A tryptophan lies on one helix of the binding site on bacterial L-rhamnose mutarotase, among charged side chains and beside strands bearing leucine and methionine. This enzyme is the target, and the binder is a 91-residue minibinder with three helices and a short tail. Nothing here is measured experimentally; all structures and binding effects are computational predictions.

Target sequence: MEIRNQESRISNSQEQSMFSRGLCMKLRPGCYAEYKRYHDELWPELAKSMSDNDVSMAIFRHGDRLFLHTAAPSEEHWARSRNVDVLDKWHEVMKALLETDENGEIIFDDLETAFEFGIFKD

Starting binder: GPSPEEILERSDRVARRSRLVLRDMARHLEERAAAGEADSEATAAARRRYARESRKFRRFLRLTRRFARGESTEAEDRELLSLQRRFNRWI

This is the structural model for those sequences.
Amino acid sequence: MEIRNQESRISNSQEQSMFSRGLCMKLRPGCYAEYKRYHDELWPELAKSMSDNDVSMAIFRHGDRLFLHTAAPSEEHWARSRNVDVLDKWHEVMKALLETDENGEIIFDDLETAFEFGIFKD
Amino acid sequence: GPSPEEILERSDRVARRSRLVLRDMARHLEERAAAGEADSEATAAARRRYARESRKFRRFLRLTRRFARGESTEAEDRELLSLQRRFNRWI
Repeated sequence: MEIRNQESRISNSQEQSMFSRGLCMKLRPGCYAEYKRYHDELWPELAKSMSDNDVSMAIFRHGDRLFLHTAAPSEEHWARSRNVDVLDKWHEVMKALLETDENGEIIFDDLETAFEFGIFKD
Repeated sequence: GPSPEEILERSDRVARRSRLVLRDMARHLEERAAAGEADSEATAAARRRYARESRKFRRFLRLTRRFARGESTEAEDRELLSLQRRFNRWI
């Protein structure tokens, strides 16, 4: 068996840092179905911004909590993906579905990294 | 709740990463002007967004400094945490 993706694997294993982060959010009561629909039908401008900047993202649900992991080749890739014209409107929609603070900002709890391996190592 | 050390560490991360987003916004406005789009509605909207976020970011930096010096009020601390959450949507 040839060493699978030797060039790609070697490149990935030699890169010092992927940017990654974990976040926790809380759904407002009864909002998961609408939250999922907005993500299943993600606005094309948001999807393009993430694809253009090599952003990967997965969101997992447990009860009324959502756990987000995102990764990009660098913090700059991530930062560029946030500069998209519709992001403010997207956040206004999300504020109706997710718990916010007294000033209406969505409460994102940073997750402490317990372990990373492979392309996420750093 | 988070310790003062955790709050300041979060501010450092938020500041570094938010500067990247703000820098990209400014670069994008320069590109629009160079392309002859300085007067478009899209450019006007982007300029307003950049101005708004820059003002909030300066406030965030000011509140972080006051917190670090032990000079902040309880209301200012709540505002700092809220601004951290706002900018956390970028990072």

Each round makes replacements in the baseline, the best design so far, and is judged against it. Replaced residues always belong to the binder, and the partners they touch belong to the target.

## Round 1: Asp24Glu

Asp24, on helix 1, hydrogen-bonds to target Asn83. With glutamate there, the design is expected to bind about as well. The longer side chain gives up that bond and rests against target Ala79 and Arg80, apparently an even trade. The baseline stays.

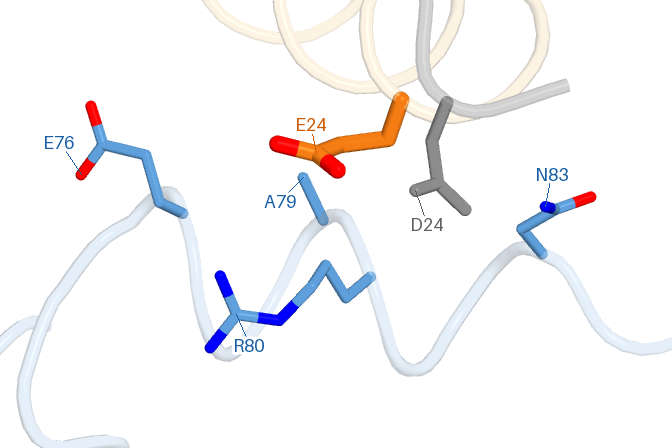
Asp24Glu, with the old side chain in gray, the new one in orange, and target Glu76, Ala79, Arg80 and Asn83 in blue. Dashes in these pictures mark polar contacts in a single prediction; a bond that most other predictions lack is treated as absent in the text.

## Round 2: Arg86Glu

Arg86, on helix 3, forms a salt bridge with target Glu105, though it also lies near the positive Lys95. The charge reversal is expected to give a weaker binder and is dropped. No reliable bound structure emerges, but repulsion between the new glutamate and Glu105 is a plausible cause.

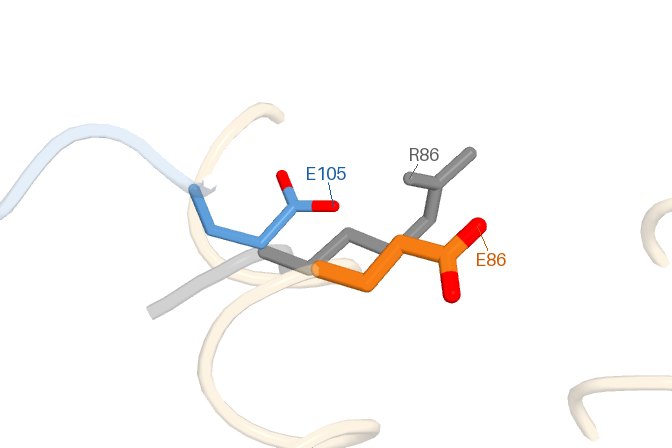
Arg86Glu beside target Glu105.

## Round 3: Arg69Ala

Arg69, on helix 2, has no lasting contact with the target. Trimming it to alanine leaves predicted binding essentially unchanged, and the baseline stands. Alanine makes no steady contact either, as fits a position outside the interface.

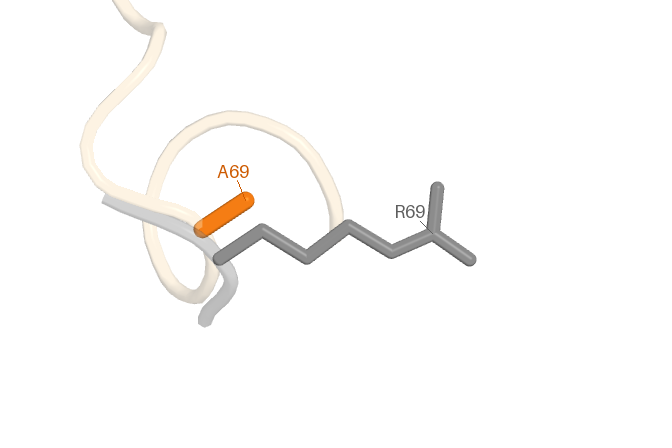
Arg69Ala, with no target residue near enough to draw.

## Round 4: Ile91Val

Ile91 ends the tail, lying against target Arg21 and hydrogen-bonding to it through the backbone. The valine variant is expected to be a comparable binder and is not kept. Valine retains the packing without the hydrogen bond, which suggests that bond contributes little.

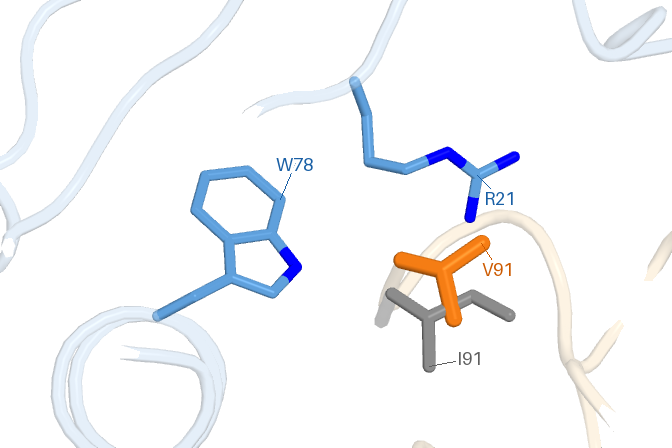
Ile91Val near target Arg21 and Trp78.

## Round 5: Arg16Met, Arg52Tyr, Arg89Ala

Arg16 on helix 1 pairs with target Glu75. Arg52 on helix 2 and Arg89 in the tail pair with Asp88, and Arg89 also packs against and hydrogen-bonds to His91. The combination is expected to be a weaker binder and is discarded. Its placement is uncertain; stripping positive charge from an acidic surface probably hurts, though no single replacement can be blamed.

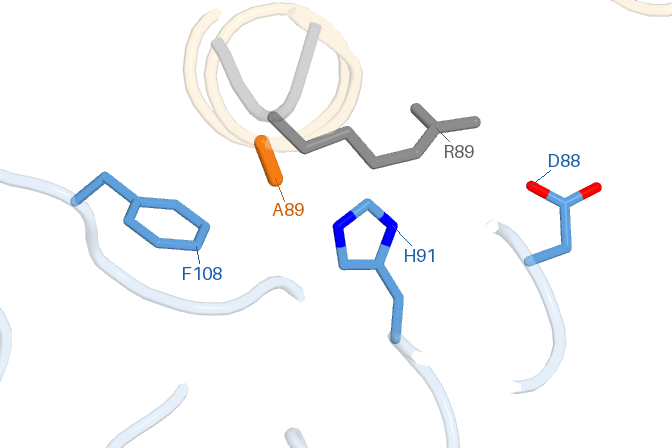
Arg89Ala with target Asp88, His91 and Phe108.

## Round 6: Val21Asp

Val21, on helix 1, rests against target Ala79. With aspartate, the design is expected to be a stronger binder, and it becomes the baseline.

Asp21 forms a salt bridge with target Arg82, which also gains hydrogen bonds to the backbone of binder Phe87 and Arg89. The acid may hold this flexible arginine where the end of the binder can reach it. The tail rearranges too, with binder Trp90 losing its earlier interactions with target Trp78 and Arg82.

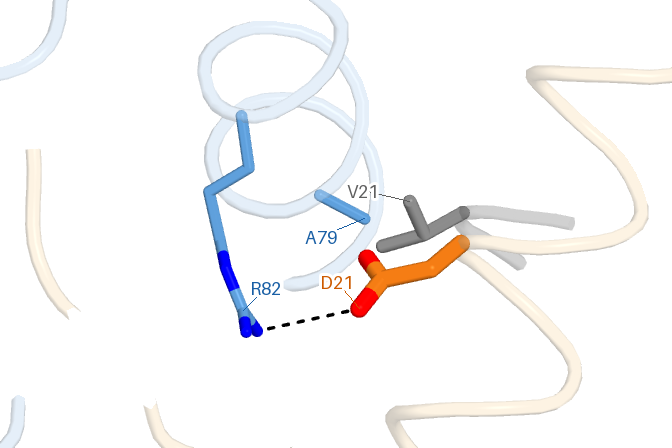
Val21Asp with target Ala79 and Arg82.

## Round 7: Ile91Phe

In the new baseline, Ile91 is modelled against target Leu46 and Met50. Phenylalanine is expected to make neither a stronger nor a weaker binder, so isoleucine stays. The ring touches Met50, Met57 and the target's own Trp90, seemingly exchanging one set of hydrophobic contacts for another.

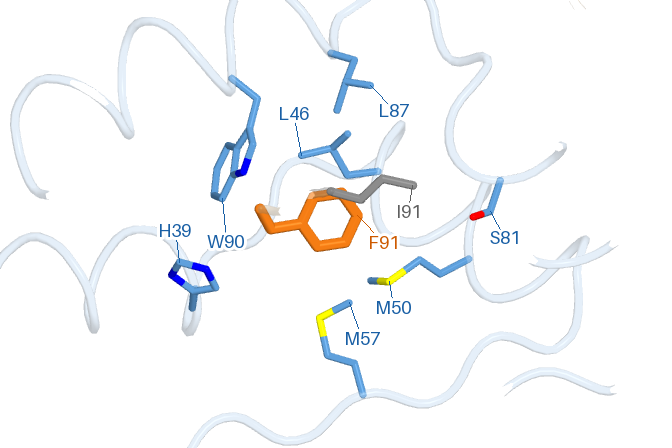
Ile91Phe among target residues including Leu46, Met50, Met57 and Trp90.

## Round 8: Trp90Ala

The binder's Trp90 nestles among target Arg21, Leu23, Leu68, Thr70, Trp78 and Phe108, with a backbone hydrogen bond to His91. A weaker binder is expected from the alanine replacement, which is rejected. Only the backbone bond and the packing on Phe108 survive. In this version of the tail, nothing appears to make up for the missing ring in a largely hydrophobic pocket.

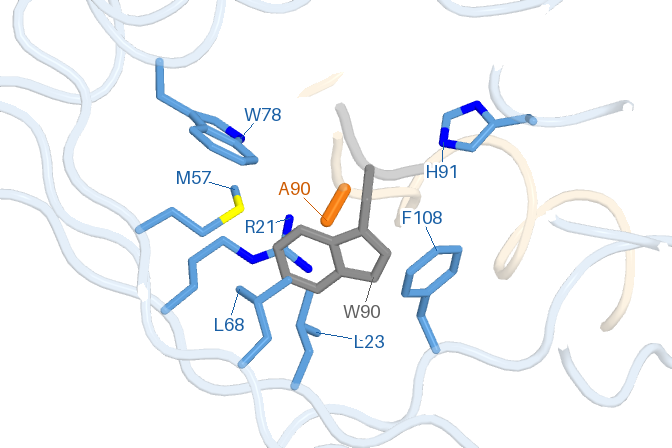
Trp90Ala with target residues including Leu23, Leu68, Trp78 and Phe108.

## Round 9: Arg17Gln

Arg17, on helix 1, makes a salt bridge with target Glu75 but presses against the like-charged Arg21. The glutamine variant is expected to be a stronger binder and takes over as the baseline.

Gln17 hydrogen-bonds to Glu75 and packs on it and Phe19, while binder Arg10 and Asn88 gain contact with target Phe108. Between an acid and a base, a neutral amide probably works because it keeps a polar interaction without the repulsion.

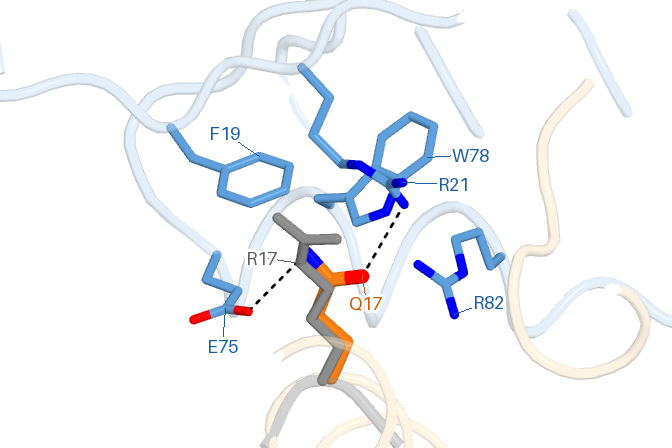
Arg17Gln with target residues including Phe19, Arg21 and Glu75.

## Round 10: Arg85Phe, Arg86Lys, Ile91Tyr

On helix 3, Arg85 pairs with target Asp101 and lies along Ile106, Ile107 and Phe108, while Arg86 pairs with Glu105. Ile91 touches Leu42, Leu46 and Met50. This variant is expected to be a far weaker binder and is set aside. No dependable complex is predicted. Losing Arg85's mix of charge pairing and packing is one possible cause, but the replacements cannot be separated.

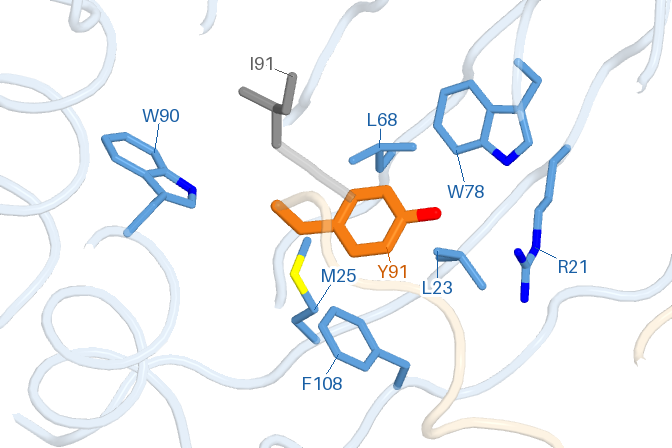
Ile91Tyr among target residues including Leu23, Met25, Leu68 and Trp78.

## Round 11: Ser18Ala, Trp90Ala, Ile91Phe

Ser18, on helix 1, has no steady partner. Binder Trp90 sits in the pocket around target Leu23, Leu68 and Trp78, and Ile91 touches Leu42, Leu46 and Met50. Predicted binding is about the same, so the baseline holds.

Ala18 stays clear of the target, Ala90 touches Trp78 and Phe108, and Phe91 spreads over residues including Met50, Met57, Trp78 and Arg82. Since Trp90Ala alone was costly, the neighboring phenylalanine may be standing in for the lost ring.

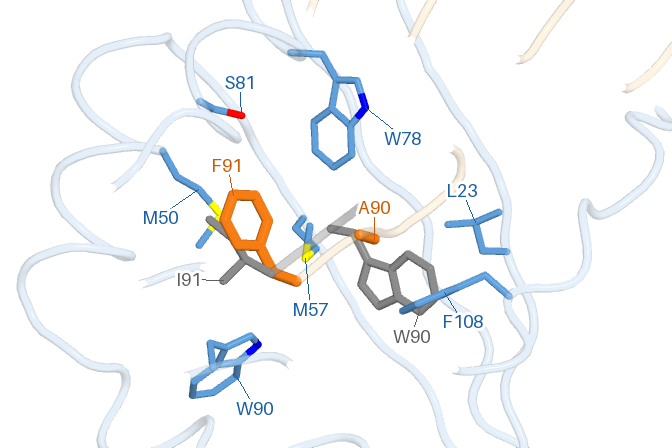
Ile91Phe and Trp90Ala with target residues including Met50, Met57, Trp78 and Phe108.

## Round 12: Arg16Lys, Arg49Phe, Arg78Lys

These arginines, one on each helix, form salt bridges with target Glu75, Asp88 and Glu102, respectively. A much weaker binder is expected, and the replacements are dropped. With no trustworthy bound structure, the cause is open: phenylalanine cannot pair with an acid, and the shorter lysines may reach their partners less well.

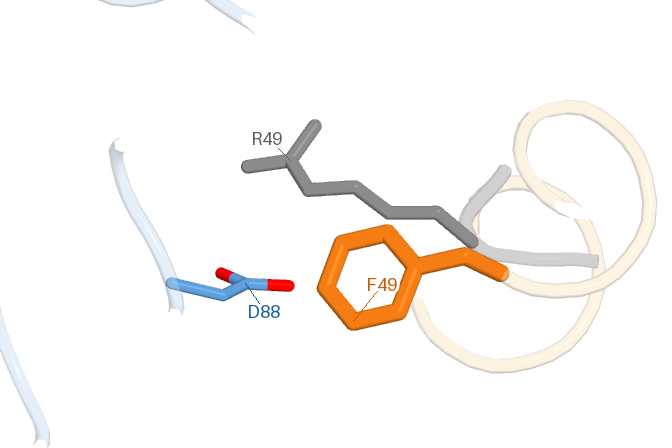
Arg49Phe near target Asp88, with the variant laid onto the earlier design's pose.

## Round 13: Asp24Val, His28Asp, Ile91Phe

On helix 1, Asp24 has a backbone hydrogen bond with target Asn83, which His28 only grazes. Ile91 still touches Leu42, Leu46 and Met50. Together the replacements are expected to make a stronger binder, and all enter the baseline.

Val24 packs on target Ala79 and Arg80, Asp28 hydrogen-bonds to Asn83, and binder Arg49 gains a salt bridge with target Asp85. Phe91 makes only glancing contacts. A better fit along helix 1 is a reasonable explanation, although no replacement is isolated here.

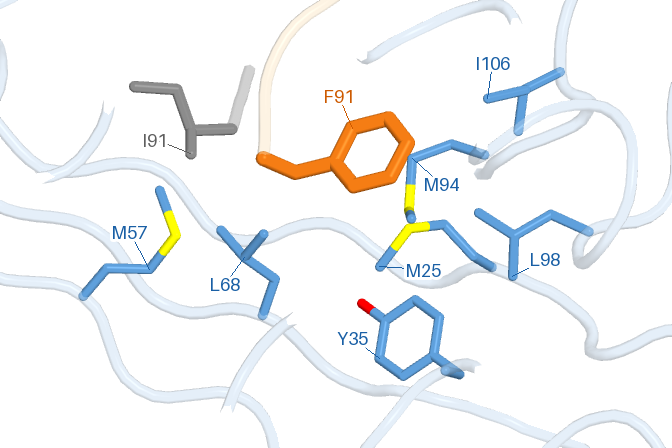
Ile91Phe among target residues including Met25, Tyr35, Met57 and Leu68.

## Round 14: Arg86Phe

Arg86 still pairs with target Glu105 and sits close to Lys95. With phenylalanine, the design is expected to be an equally good binder, and the baseline is retained. The ring packs on Glu105, shedding both the salt bridge and the repulsion. Read with round 2, this suggests the position can do without positive charge but tolerates an acid poorly.

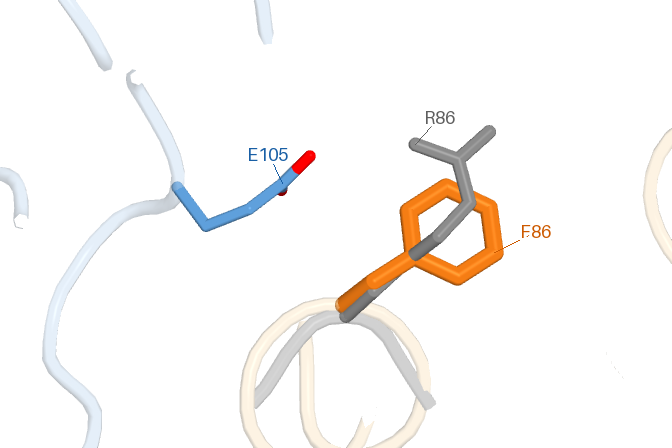
Arg86Phe beside target Glu105.

## Round 15: Val24Leu, Glu79Arg, Trp90Met

Val24 lies against target Ala79 and Arg80, Glu79 on helix 3 brushes Asn103, and binder Trp90 now rests on Trp78 and Arg82. The result is expected to be a far weaker binder and is not carried forward.

Leu24 adds contact with Glu76, Arg79 still only brushes Asn103, and Met90 touches Leu23, Leu68, Thr70 and Trp78. The bond from binder Asp28 to Asn83 disappears, as does that from the Arg89 backbone to target Arg82. Leucine might push helix 1 outward, but the contacts do not clearly explain so large a loss.

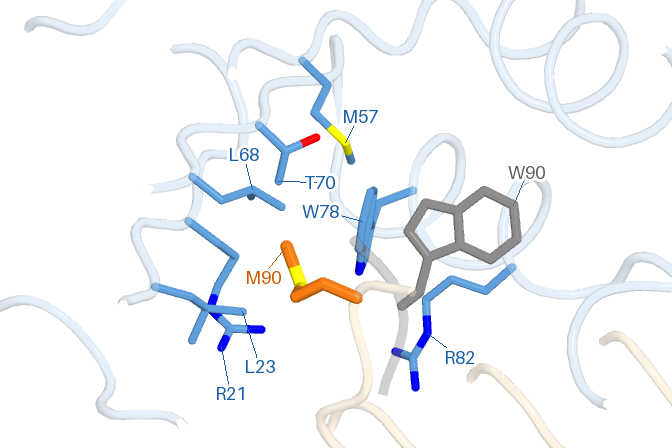
Trp90Met with target residues including Leu23, Leu68, Thr70 and Trp78.

## Round 16: Trp90Ala

Binder Trp90 packs on target Trp78 and Arg82, with its backbone bonded to His91. This time alanine is expected to give a similar binder, and the baseline stays. Ala90 touches Trp78 and Phe108, while binder Phe91 moves onto Trp78, Ser81 and Arg82. As in round 11, the neighboring ring seems to compensate.

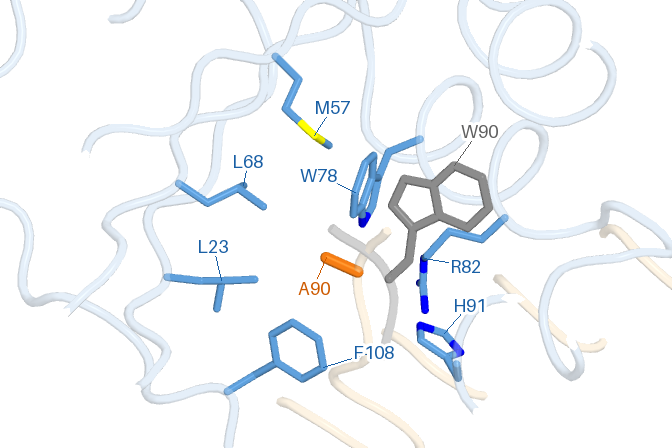
Trp90Ala with target residues including Trp78, Arg82, His91 and Phe108.

## Round 17: Asp28Ser

Asp28 hydrogen-bonds to target Asn83. Serine brings no appreciable change in expected binding and is not adopted. Its hydroxyl can serve the same partner, and the bond persists, so a small polar group appears sufficient without the charge.

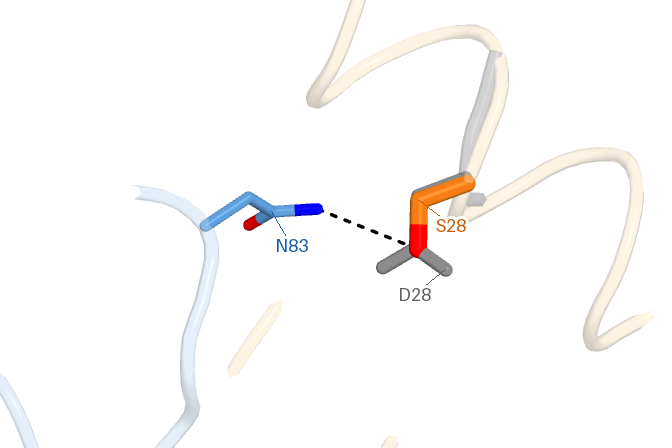
Asp28Ser beside target Asn83.

## Round 18: Arg27Ala

Arg27, on helix 1, forms a salt bridge with target Glu76. The alanine variant is expected to be about as strong a binder, leaving the baseline in place. Ala27 has no steady partner, while binder Val24 gains contact with Asn83. The lost bridge may be worth little, as is common for charge pairs exposed to water.

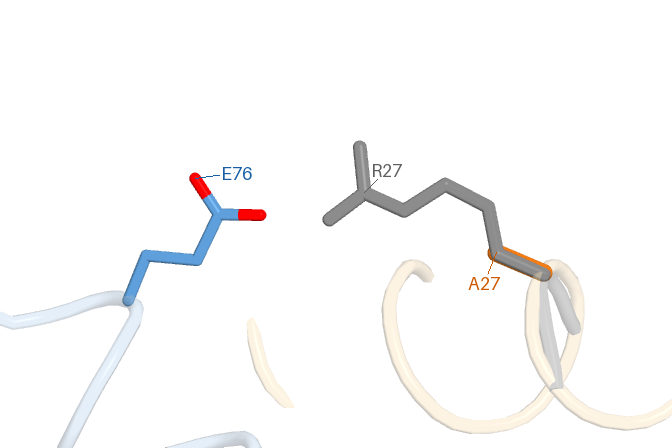
Arg27Ala near target Glu76.

## Round 19: Arg49Lys, Arg78Asn, Arg89Lys

Arg49 pairs with target Asp85 and Arg78 with Glu102. Arg89 pairs with Asp88, packs on His91 and bonds through its backbone to Arg82. Expected binding holds level, and the baseline is unchanged.

Lys49 switches to Asp88, Asn78 hydrogen-bonds to Glu102, and Lys89 pairs with Glu105 while staying on His91. Each finds an acidic partner, which probably explains the tolerance.

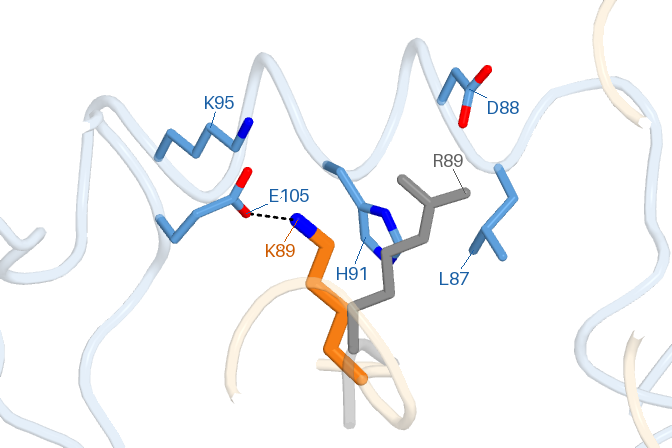
Arg89Lys with target residues including Asp88, His91 and Glu105.

## What the predictions favor

The best design comes from round 13 and carries Arg17Gln, Val21Asp, Asp24Val, His28Asp and Ile91Phe. It is expected to be a far stronger binder than the start, and its interface is predicted with confidence.

Final binder: GPSPEEILERSDRVARQSRLDLRVMARDLEERAAAGEADSEATAAARRRYARESRKFRRFLRLTRRFARGESTEAEDRELLSLQRRFNRWF

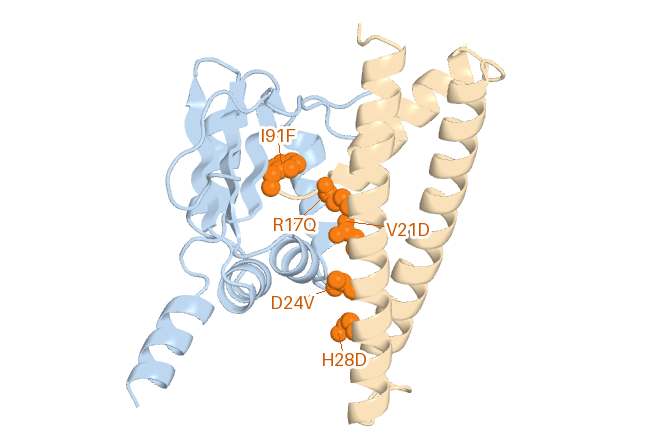
The final complex, with the target in pale blue, the binder in pale orange and side chains that differ from the start as orange spheres.

On helix 1, the predictions favor an acid at binder position 21 to meet target Arg82, and a neutral amide at 17, where glutamine ends up hydrogen-bonded to target Arg21. These are the individually supported gains. Valine at 24 against Ala79 and Arg80, and a small polar residue at 28 for Asn83, also fit, though their benefit appears only in combination.

The target's acids favor positive or hydrogen-bonding partners. Binder Arg13, Arg16, Arg52 and Arg85 meet Asp110, Glu75, Asp88 and Asp101, respectively, while positions 49, 78 and 89 accept some polar alternatives. The charges at 27 and 86 each seem dispensable. In the tail, an aromatic ring at 90 or 91 appears useful against target Trp78, although its modelled placement varies and Phe91 has no steady contact in the final complex.

The predictions argue against a positive charge crowding target Arg21, an acid facing Glu105, trading several salt-bridging arginines for nonpolar residues at once, and leaving the tail without an aromatic side chain.